# Mutating a nanobody against antibiotic biosynthesis monooxygenase

The target is antibiotic biosynthesis monooxygenase from Actinomycetes bacterium: MFALVVRFELRPEAVDDFDSLTSRTLAGIRADEGGTLLYVAARIADAPCSRVFMEIYSDRDAFDTHEQSSHTRRFLAERETMIESYRVEFLEPIDGKFPTW

The starting nanobody, numbered sequentially rather than by an antibody scheme: QVQLVESGGGSVQAGGSLRLSCAASGTTFSIQLYGWFRQAPGKEREGVAALSKLDGKTYYADSVKGRFTVSLDNAKNTVYLQMNSLKPEDTALYYCAASLAWSRKPLEESRYDYWGQGTQVTVSA

Predicted complex (target, then binder):
């Protein structure tokens, strides 16, 4: 498995636009990405201008497929004006329980 | 922990070219930005170029646009700064820097966590 967590710090005026862009990106992920096992966008308690994405892919090729999809390329292009910074932690899963739905 | 080692500095006549290298070692997988900075004698250190590791996007100070190119060899964990059409005002100590976070202001030195020792570039008239 190939896994990562991204923490975004958003420009305050762009929070709603970022969430809208995220929803449109997730629509493409649901429709087209069989190799994406988990993709969750979450708010952080007490940090209204921050978001965390949790992402798990079946392998590195599934991650590369996601990165090259049109909905991801659009996300990467449009998000630039919405964010102040982001930090990525690449993860090596040790153990877990995955959704069955 | 990241270590950065610059090389490729030297003396060159105006109009000439140099390529700087920055070998990164340690936990390089977590790097999100590479940056090149320079400091001329008596001046503050300034951002010259930066590269975002995830999407390969590059950023340049206005003073070097069209003359300098930053690139990354991911297999070697080595960042390059190709400097063409060099001018005497490019004379400075050049530093490689790395950050574990991406930022919309990638030429600001406060964004960078790790720094090399610097390599001297001297451009004679």
């Amino acid at each position: 498995m190939f896994a990562l967590v991204v923490r975004f710090e958003l420009r305050p005026e762009a929070v709603d636009d970022f969430d809208s862009l995220t929803s449109r990106t997730l629509a493409g992920i649901r429709a087209d990405e069989g190799g994406t096992l988990l993709y969750v966008a979450a708010r952080i308690a007490d940090a209204p201008c921050s978001r965390v994405f949790m992402e798990i892919y079946s392998d590195r090729d599934a991650f590369d497929t996601h990165e090259q999809s049109s909905h991801t390329r659009r996300f990467l292009a449009e998000r630039e004006t919405m964010i102040e910074s982001y930090r990525v932690e690449f993860l090596e899963p040790i153990d877990g329980k995955f959704p069955t739905w | 922990q990241v270590q950065l080692v610059e090389s490729g500095g030297g003396s060159v006549q105006a109009g000439g070219s140099l390529r700087l290298s920055c070998a990164a070692s340690g936990t390089t997988f977590s790097i999100q930005l590479y940056g090149w900075f320079r400091q001329a004698p008596g001046k503050e250190r300034e951002g010259v170029a930066a590269l975002s590791k995830l999407d390969g996007k590059t950023y340049y100070a206005d003073s070097v646009k069209g003359r300098f190119t930053v690139s990354l060899d991911n297999a070697k964990n080595t960042v390059y700064l190709q400097m063409n059409s060099l001018k005497p005002e490019d004379t400075a100590l050049y530093y490689c820097a790395a950050s574990l976070a991406w930022s919309r202001k990638p030429l600001e030195e406060s964004r960078y966590d790790y720094w090399g020792q610097g390599t001297q570039v001297t451009v004679s008239a």

All structures and binding effects described here come from computational prediction, not laboratory measurement.

Step 1. Leu100Glu/Ala101Ile changes two CDR3 residues of the binder that both rest against the target's Arg87. The variant is predicted to be affinity-enhancing and becomes the baseline, the design on which further mutations are made. Glu100 forms a salt bridge with Arg87, while Ile101 keeps the packing. Arginine offers both a charged tip and a hydrocarbon stem, so either mutation could be helping.

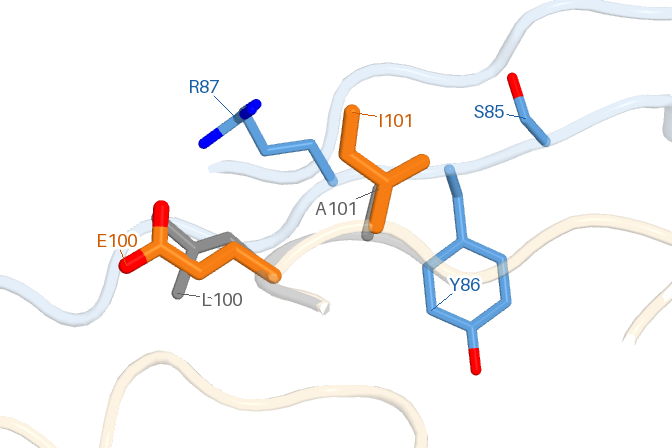
Leu100Glu/Ala101Ile beside target Ser85, Tyr86 and Arg87, with old side chains gray, new ones orange and target residues blue. These views use one predicted model apiece and draw its polar contacts as dashes; a bond that most other predictions lack is treated as absent in the text.

Step 2. Phe29Tyr/Gln32Met/Trp102Phe alters CDR1 and CDR3. Phe29 grazes the target's Phe90, and Gln32 packs on its Val88. Trp102 lies against target Glu80, Ile83, Ser85 and Tyr86, making a backbone hydrogen bond with the last. Modelled binding shows a large regression from the baseline, and the binder cannot be placed reliably. Phenylalanine may be too small to replace the indole, though the CDR1 mutations could also contribute.

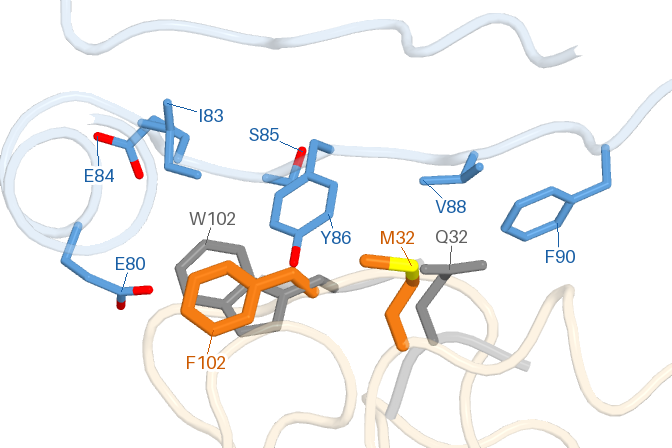
Trp102Phe and Gln32Met, with target Glu80, Ile83, Tyr86 and Val88.

Step 3. Leu54Tyr/Trp102Phe/Arg104Tyr replaces the tryptophan along with Leu54 in CDR2, which brushes target Glu67, Arg79 and Tyr86. Arg104 sits against the target's like-charged Arg11 and holds its Glu84 by packing, a salt bridge and a backbone hydrogen bond. Predicted recognition is far poorer than in the baseline, with no dependable pose. Losing two well-connected CDR3 side chains is a plausible cause.

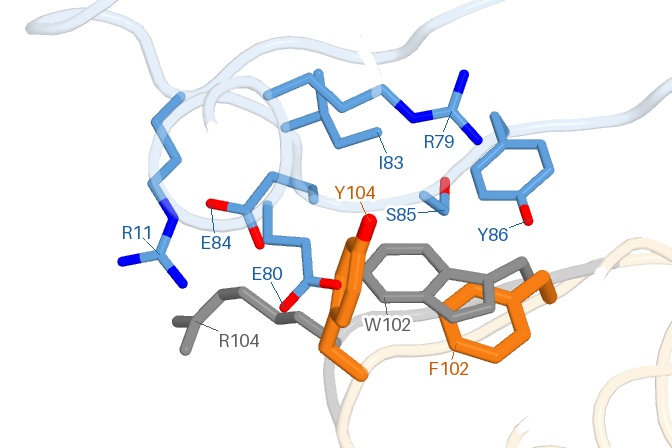
Arg104Tyr and Trp102Phe, with target Arg11, Glu80, Glu84 and Tyr86.

Step 4. Asp55Trp/Trp102Tyr/Ser103Tyr/Arg104Asn changes Trp102 and Arg104 plus two lightly engaged residues: Asp55, near target Leu76 and Arg79, and Ser103, near target Glu84 and Ser85. The variant is predicted to be strongly affinity-lowering, and no clear binding mode emerges. The added aromatic rings apparently cannot make up for the original CDR3 contacts.

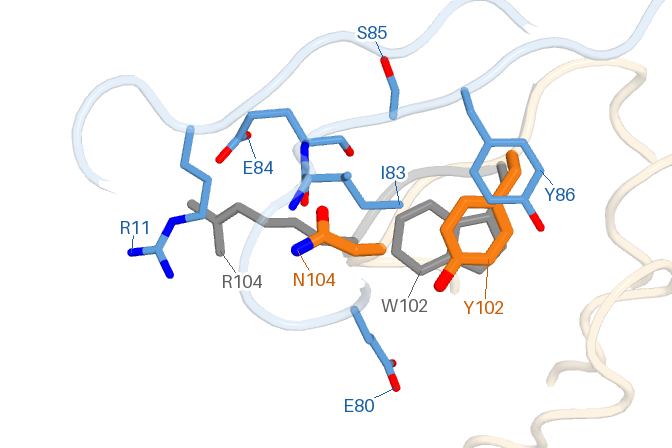
Trp102Tyr and Arg104Asn laid onto the earlier design's pose, with target Arg11, Glu80, Glu84 and Tyr86.

Step 5. Asp55Ser/Lys57Arg/Glu100Leu/Trp102Gly touches Asp55, Trp102 and two salt bridges, from Lys57 to target Glu80 and from Glu100 to target Arg87. The prediction is a regression from the baseline, and the complex is too uncertain to read. Glycine removes the tryptophan's whole packing surface and leucine cannot pair with a charge, but their effects are not separable here.

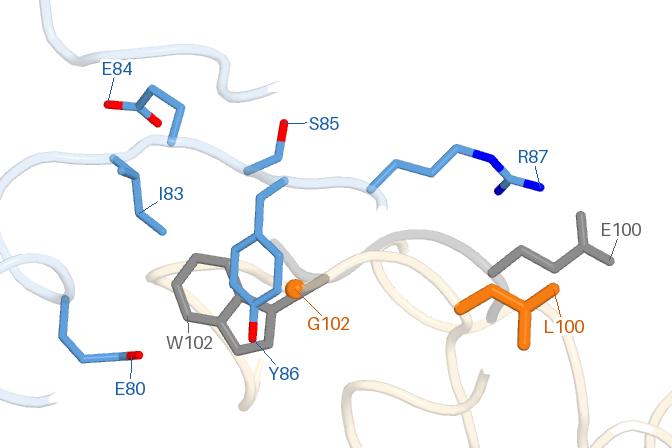
Trp102Gly and Glu100Leu, with target Glu80, Ile83, Tyr86 and Arg87.

Step 6. Ser52Ala removes a hydroxyl from a CDR2 residue that only skims the target's Tyr86. Predicted recognition improves, and this becomes the baseline. Ala52 is just as lightly engaged, but binder Asp55 now packs on target Leu76 and forms a salt bridge with Arg79, while binder Lys57 stops packing on Glu80. A small nonpolar residue may let the loop settle differently.

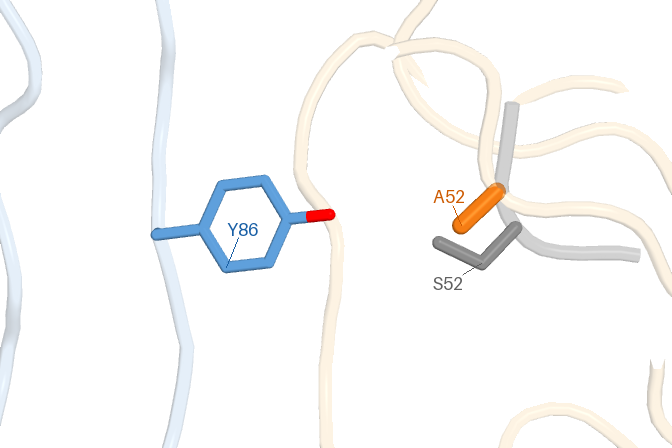
Ser52Ala beside target Tyr86.

Step 7. Tyr59Asn shortens a CDR2 residue that packs on the target's Glu80 and hydrogen-bonds to it. The variant is predicted to be affinity-lowering and is dropped. Asn59 makes no lasting contact, and binder Asp55 loses its hold on Leu76 and Arg79, although Lys57 and Arg104 regain some packing. In this version of the loop, tyrosine's reach probably helps steady CDR2.

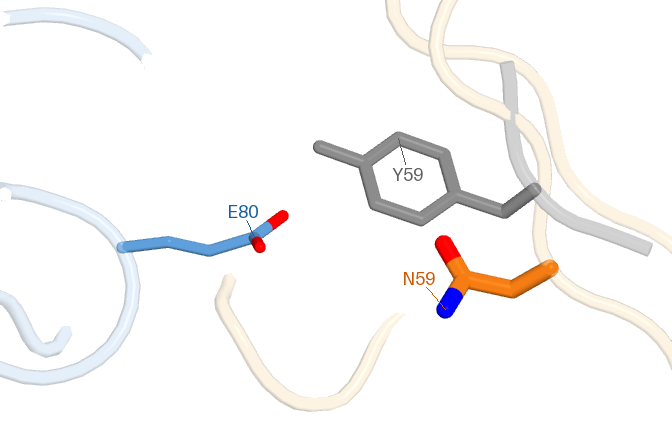
Tyr59Asn beside target Glu80.

Step 8. Leu54Glu/Asp55Ser/Trp102Arg changes Leu54, now against target Phe90, Asp55, with its Leu76 and Arg79 contacts, and Trp102. Computed binding falls far below the baseline, and the pose is unresolved. Two hydrophobic side chains become charged, which probably suits their packing sites poorly, even with the acidic Glu80 nearby.

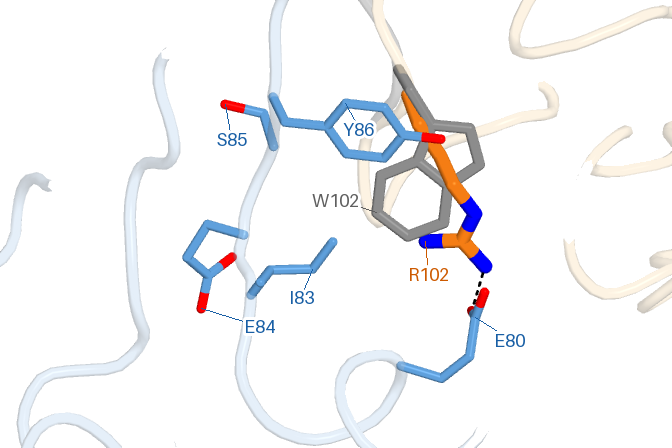
Trp102Arg, with target Glu80, Ile83, Ser85 and Tyr86.

Step 9. Ile101Ser makes a small polar residue out of one that lightly touches target Ser85, Tyr86 and Arg87. Predicted recognition is poorer, so isoleucine stays. Ser101 still grazes Tyr86 and Arg87, but binder Asp55 loses its Leu76 and Arg79 contacts and Tyr59 its packing on Glu80, while Phe29 and Lys57 gain packing. Isoleucine's bulk may help set how the whole binder sits.

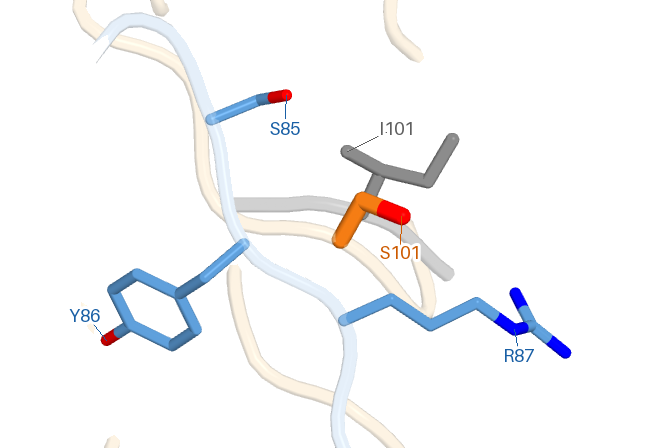
Ile101Ser, with target Ser85, Tyr86 and Arg87.

Step 10. Phe29Tyr/Ser30Arg/Gln32Leu/Lys57Asn mostly concerns CDR1, where Phe29 grazes target Phe90, Ser30 has no stable partner and Gln32 packs on target Val88. Lys57 pairs with target Glu80. The variant is predicted to be affinity-enhancing and becomes the baseline. Arg30 forms a salt bridge with the target's Glu89, and Leu32 spreads across its Tyr86, Arg87 and Val88, while Tyr29 and Asn57 touch only lightly. The new charge pair and broader nonpolar contact plausibly outweigh the lost lysine bridge.

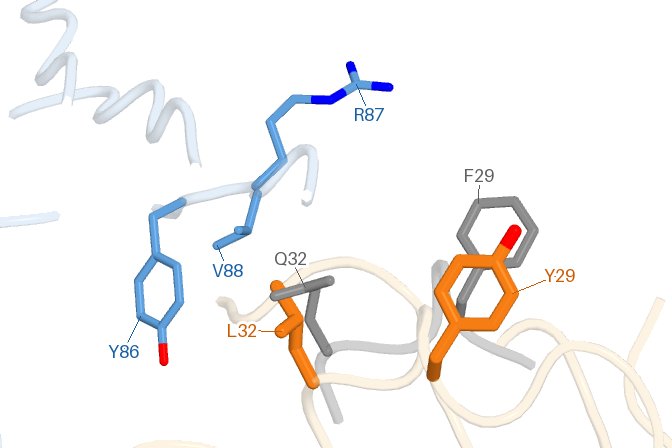
Gln32Leu and Phe29Tyr, with target Tyr86, Arg87 and Val88.

Step 11. Tyr29Leu/Leu54Val/Asn57Phe/Arg104Gly changes two residues at the target's Phe90, Tyr29 and Leu54, along with Asn57 near its Glu80 and Arg104 on its Glu84. The modelled result is a steep regression from the baseline, without a trustworthy pose. Glycine gives up the salt bridge and may loosen CDR3, though the other three mutations remain suspects.

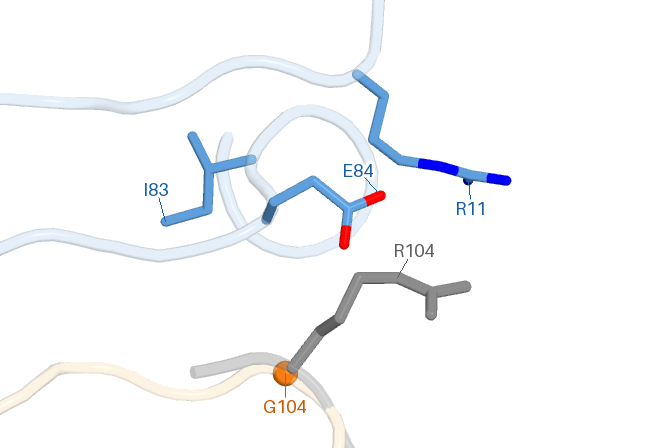
Arg104Gly laid onto the earlier design's pose, with target Arg11, Ile83 and Glu84.

Step 12. Asp55Ser, on its own, replaces the binder's salt-bridge partner for target Arg79. Predicted recognition is about equal to that of the baseline, which is retained. Ser55 merely brushes target Leu76. The bridge seems to be worth little, as is common when a charge pair competes with water.

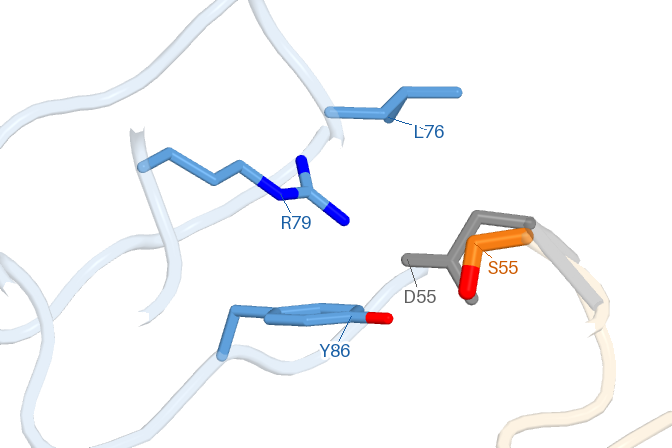
Asp55Ser, with target Leu76, Arg79 and Tyr86.

Step 13. Leu54Ala/Asp55Ser/Pro106Ala alters Leu54, on target Phe90, Asp55, paired with target Arg79, and Pro106, which has no steady contact. The variant is predicted to be affinity-enhancing and is carried forward. Ala54 lightly touches target Leu76, Arg79 and Tyr86, while Ser55 packs on Leu76 and hydrogen-bonds to Glu80. Binder Tyr29 gains packing on Phe90, and Asn57 takes over from Tyr59 in packing on Glu80. Since Asp55Ser alone was neutral, the gain appears to need at least one of the alanines, perhaps because a smaller residue 54 lets CDR2 approach the target's helix.

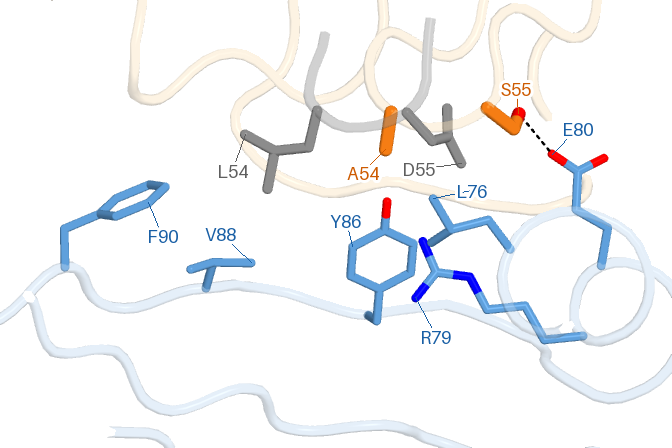
Asp55Ser and Leu54Ala, with target Leu76, Arg79, Glu80 and Phe90.

Step 14. Tyr29Phe/Ile101Val/Ser103Arg/Arg104Thr changes residues that respectively pack on target Phe90, pack on Arg87, skim Glu84 and Ser85, and pair with Glu84. The prediction is a regression from the baseline. Phe29 and Val101 keep their packing, and Arg103 packs on Ser85. Thr104 retains the backbone hydrogen bond and packing with Glu84 but loses the salt bridge and the Arg11 contact, the most visible candidates for the cost.

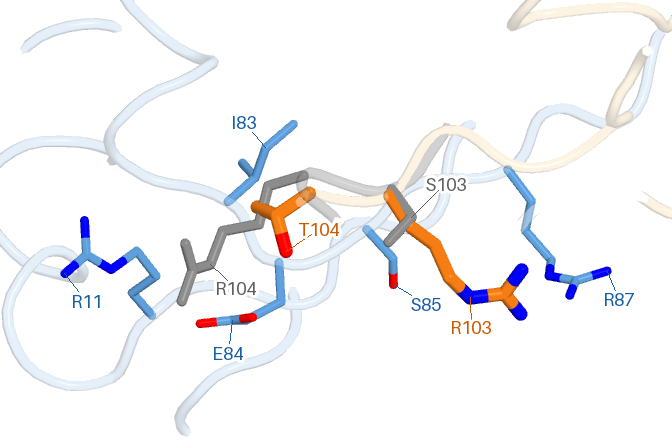
Arg104Thr and Ser103Arg, with target Arg11, Glu84 and Ser85.

Step 15. Tyr59Gln/Ser103Thr/Glu109Pro/Ser110Asp involves Tyr59, still hydrogen-bonded to target Glu80, Ser103, close to target Glu84 and Ser85, and two CDR3 residues without steady contacts. Predicted recognition improves, giving a new baseline. Thr103 touches as lightly as serine did, and the other three make no stable contact, so the interface does not explain the gain. Tyr59 may be dispensable now that binder Ser55 and Asn57 engage Glu80.

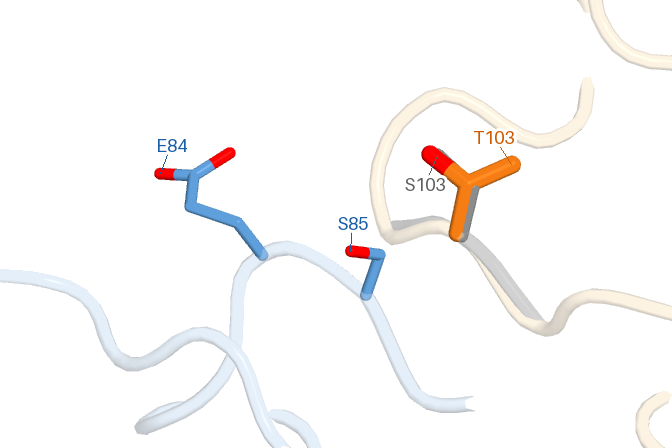
Ser103Thr beside target Glu84 and Ser85.

Step 16. Glu100Arg reverses the charge of a residue that by now only grazes the target's Arg87. The variant is predicted to be affinity-lowering, so glutamate stays. Arg100 is equally distant, but charges act beyond direct contact, and repulsion from Arg87 is a reasonable explanation.

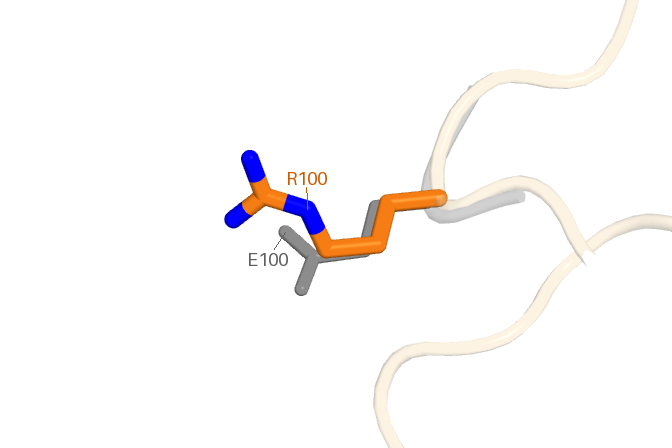
Glu100Arg, with no target residue close enough to be drawn.

Step 17. Tyr29Phe/Leu32Tyr/Ala52Met/Asn57Thr changes Tyr29, on target Phe90, and Leu32, across target Tyr86, Arg87 and Val88. Ala52 skims the target's Glu80, while Asn57 packs on it and hydrogen-bonds to it. Computed binding shows a large regression from the baseline, with no credible docking. Larger residues at 32 and 52 may crowd the interface, and threonine may not reach Glu80.

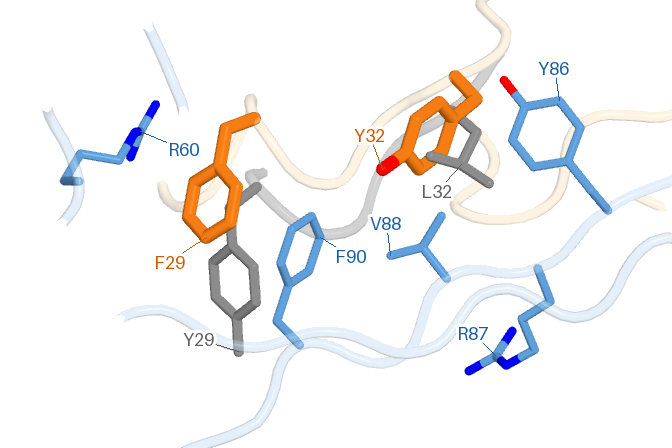
Leu32Tyr and Tyr29Phe, with target Tyr86, Arg87, Val88 and Phe90.

Step 18. Leu32Ile/Ala52Tyr/Ala54Arg/Arg104Ile changes Leu32 and Ala52 from those same contacts, together with Ala54, now against target Leu76, and Arg104, on target Glu84. Predicted recognition is far poorer than in the baseline, and the binder's placement is uncertain. Bulk at two small CDR2 positions and loss of the Glu84 salt bridge could each contribute.

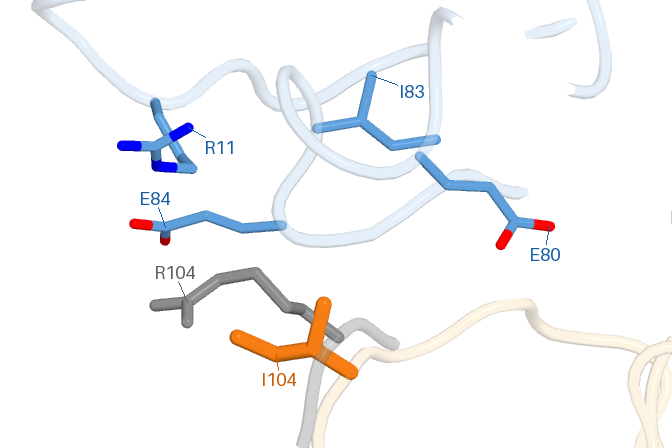
Arg104Ile, with target Arg11, Ile83 and Glu84.

Step 19. Ala54Arg alone replaces the methyl group resting on target Leu76. The variant is predicted to be affinity-lowering and is dropped. Arg54 forms a salt bridge with the target's Glu67 but also approaches its positive Arg79. Repulsion and the lost Leu76 packing probably outweigh the new pair.

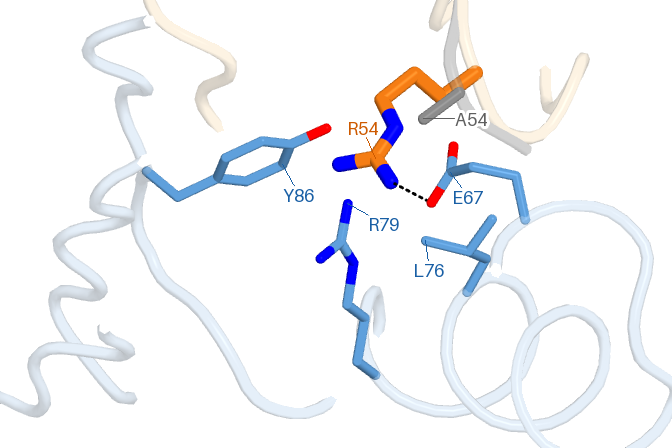
Ala54Arg, with target Glu67, Leu76, Arg79 and Tyr86.

The best design is the one from step 15, which accumulates the mutations of steps 1, 6, 10, 13 and 15. It has a confidently modelled interface and is predicted to bind far better than the start.

Its sequence is: QVQLVESGGGSVQAGGSLRLSCAASGTTYRILLYGWFRQAPGKEREGVAALAKASGNTQYADSVKGRFTVSLDNAKNTVYLQMNSLKPEDTALYYCAASEIWTRKALEPDRYDYWGQGTQVTVSA

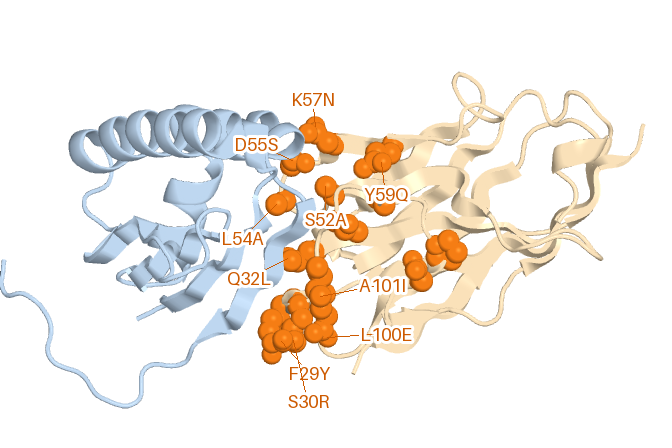
The final complex, with the target pale blue, the binder pale orange and side chains that differ from the start as orange spheres.

The predictions favor a binder that covers the target's strand from Glu84 to Phe90 and the neighboring helix bearing Leu76 and Glu80. In CDR3, keep Trp102 for its broad packing and backbone bond to target Tyr86, and Arg104 for its pairing with target Glu84, despite the nearby Arg11. Every variant replacing either fared worse, although neither was mutated alone. Near target Arg87, the preference is for hydrophobic Ile101 and an acidic residue at binder position 100.

In CDR1, the favored design has aromatic Tyr29 on target Phe90 and aliphatic Leu32 across target Tyr86 to Val88. In CDR2, it has alanines at 52 and 54, with compact polar Ser55 and Asn57 hydrogen-bonding to target Glu80.

The predictions argue against serine at binder position 101, arginine at 54 or 100 and, less directly, bulk at 52. They also caution against choosing mutations for salt bridges alone: one was lost at position 55 without a modelled cost, and one gained at 54 came with weaker predicted binding.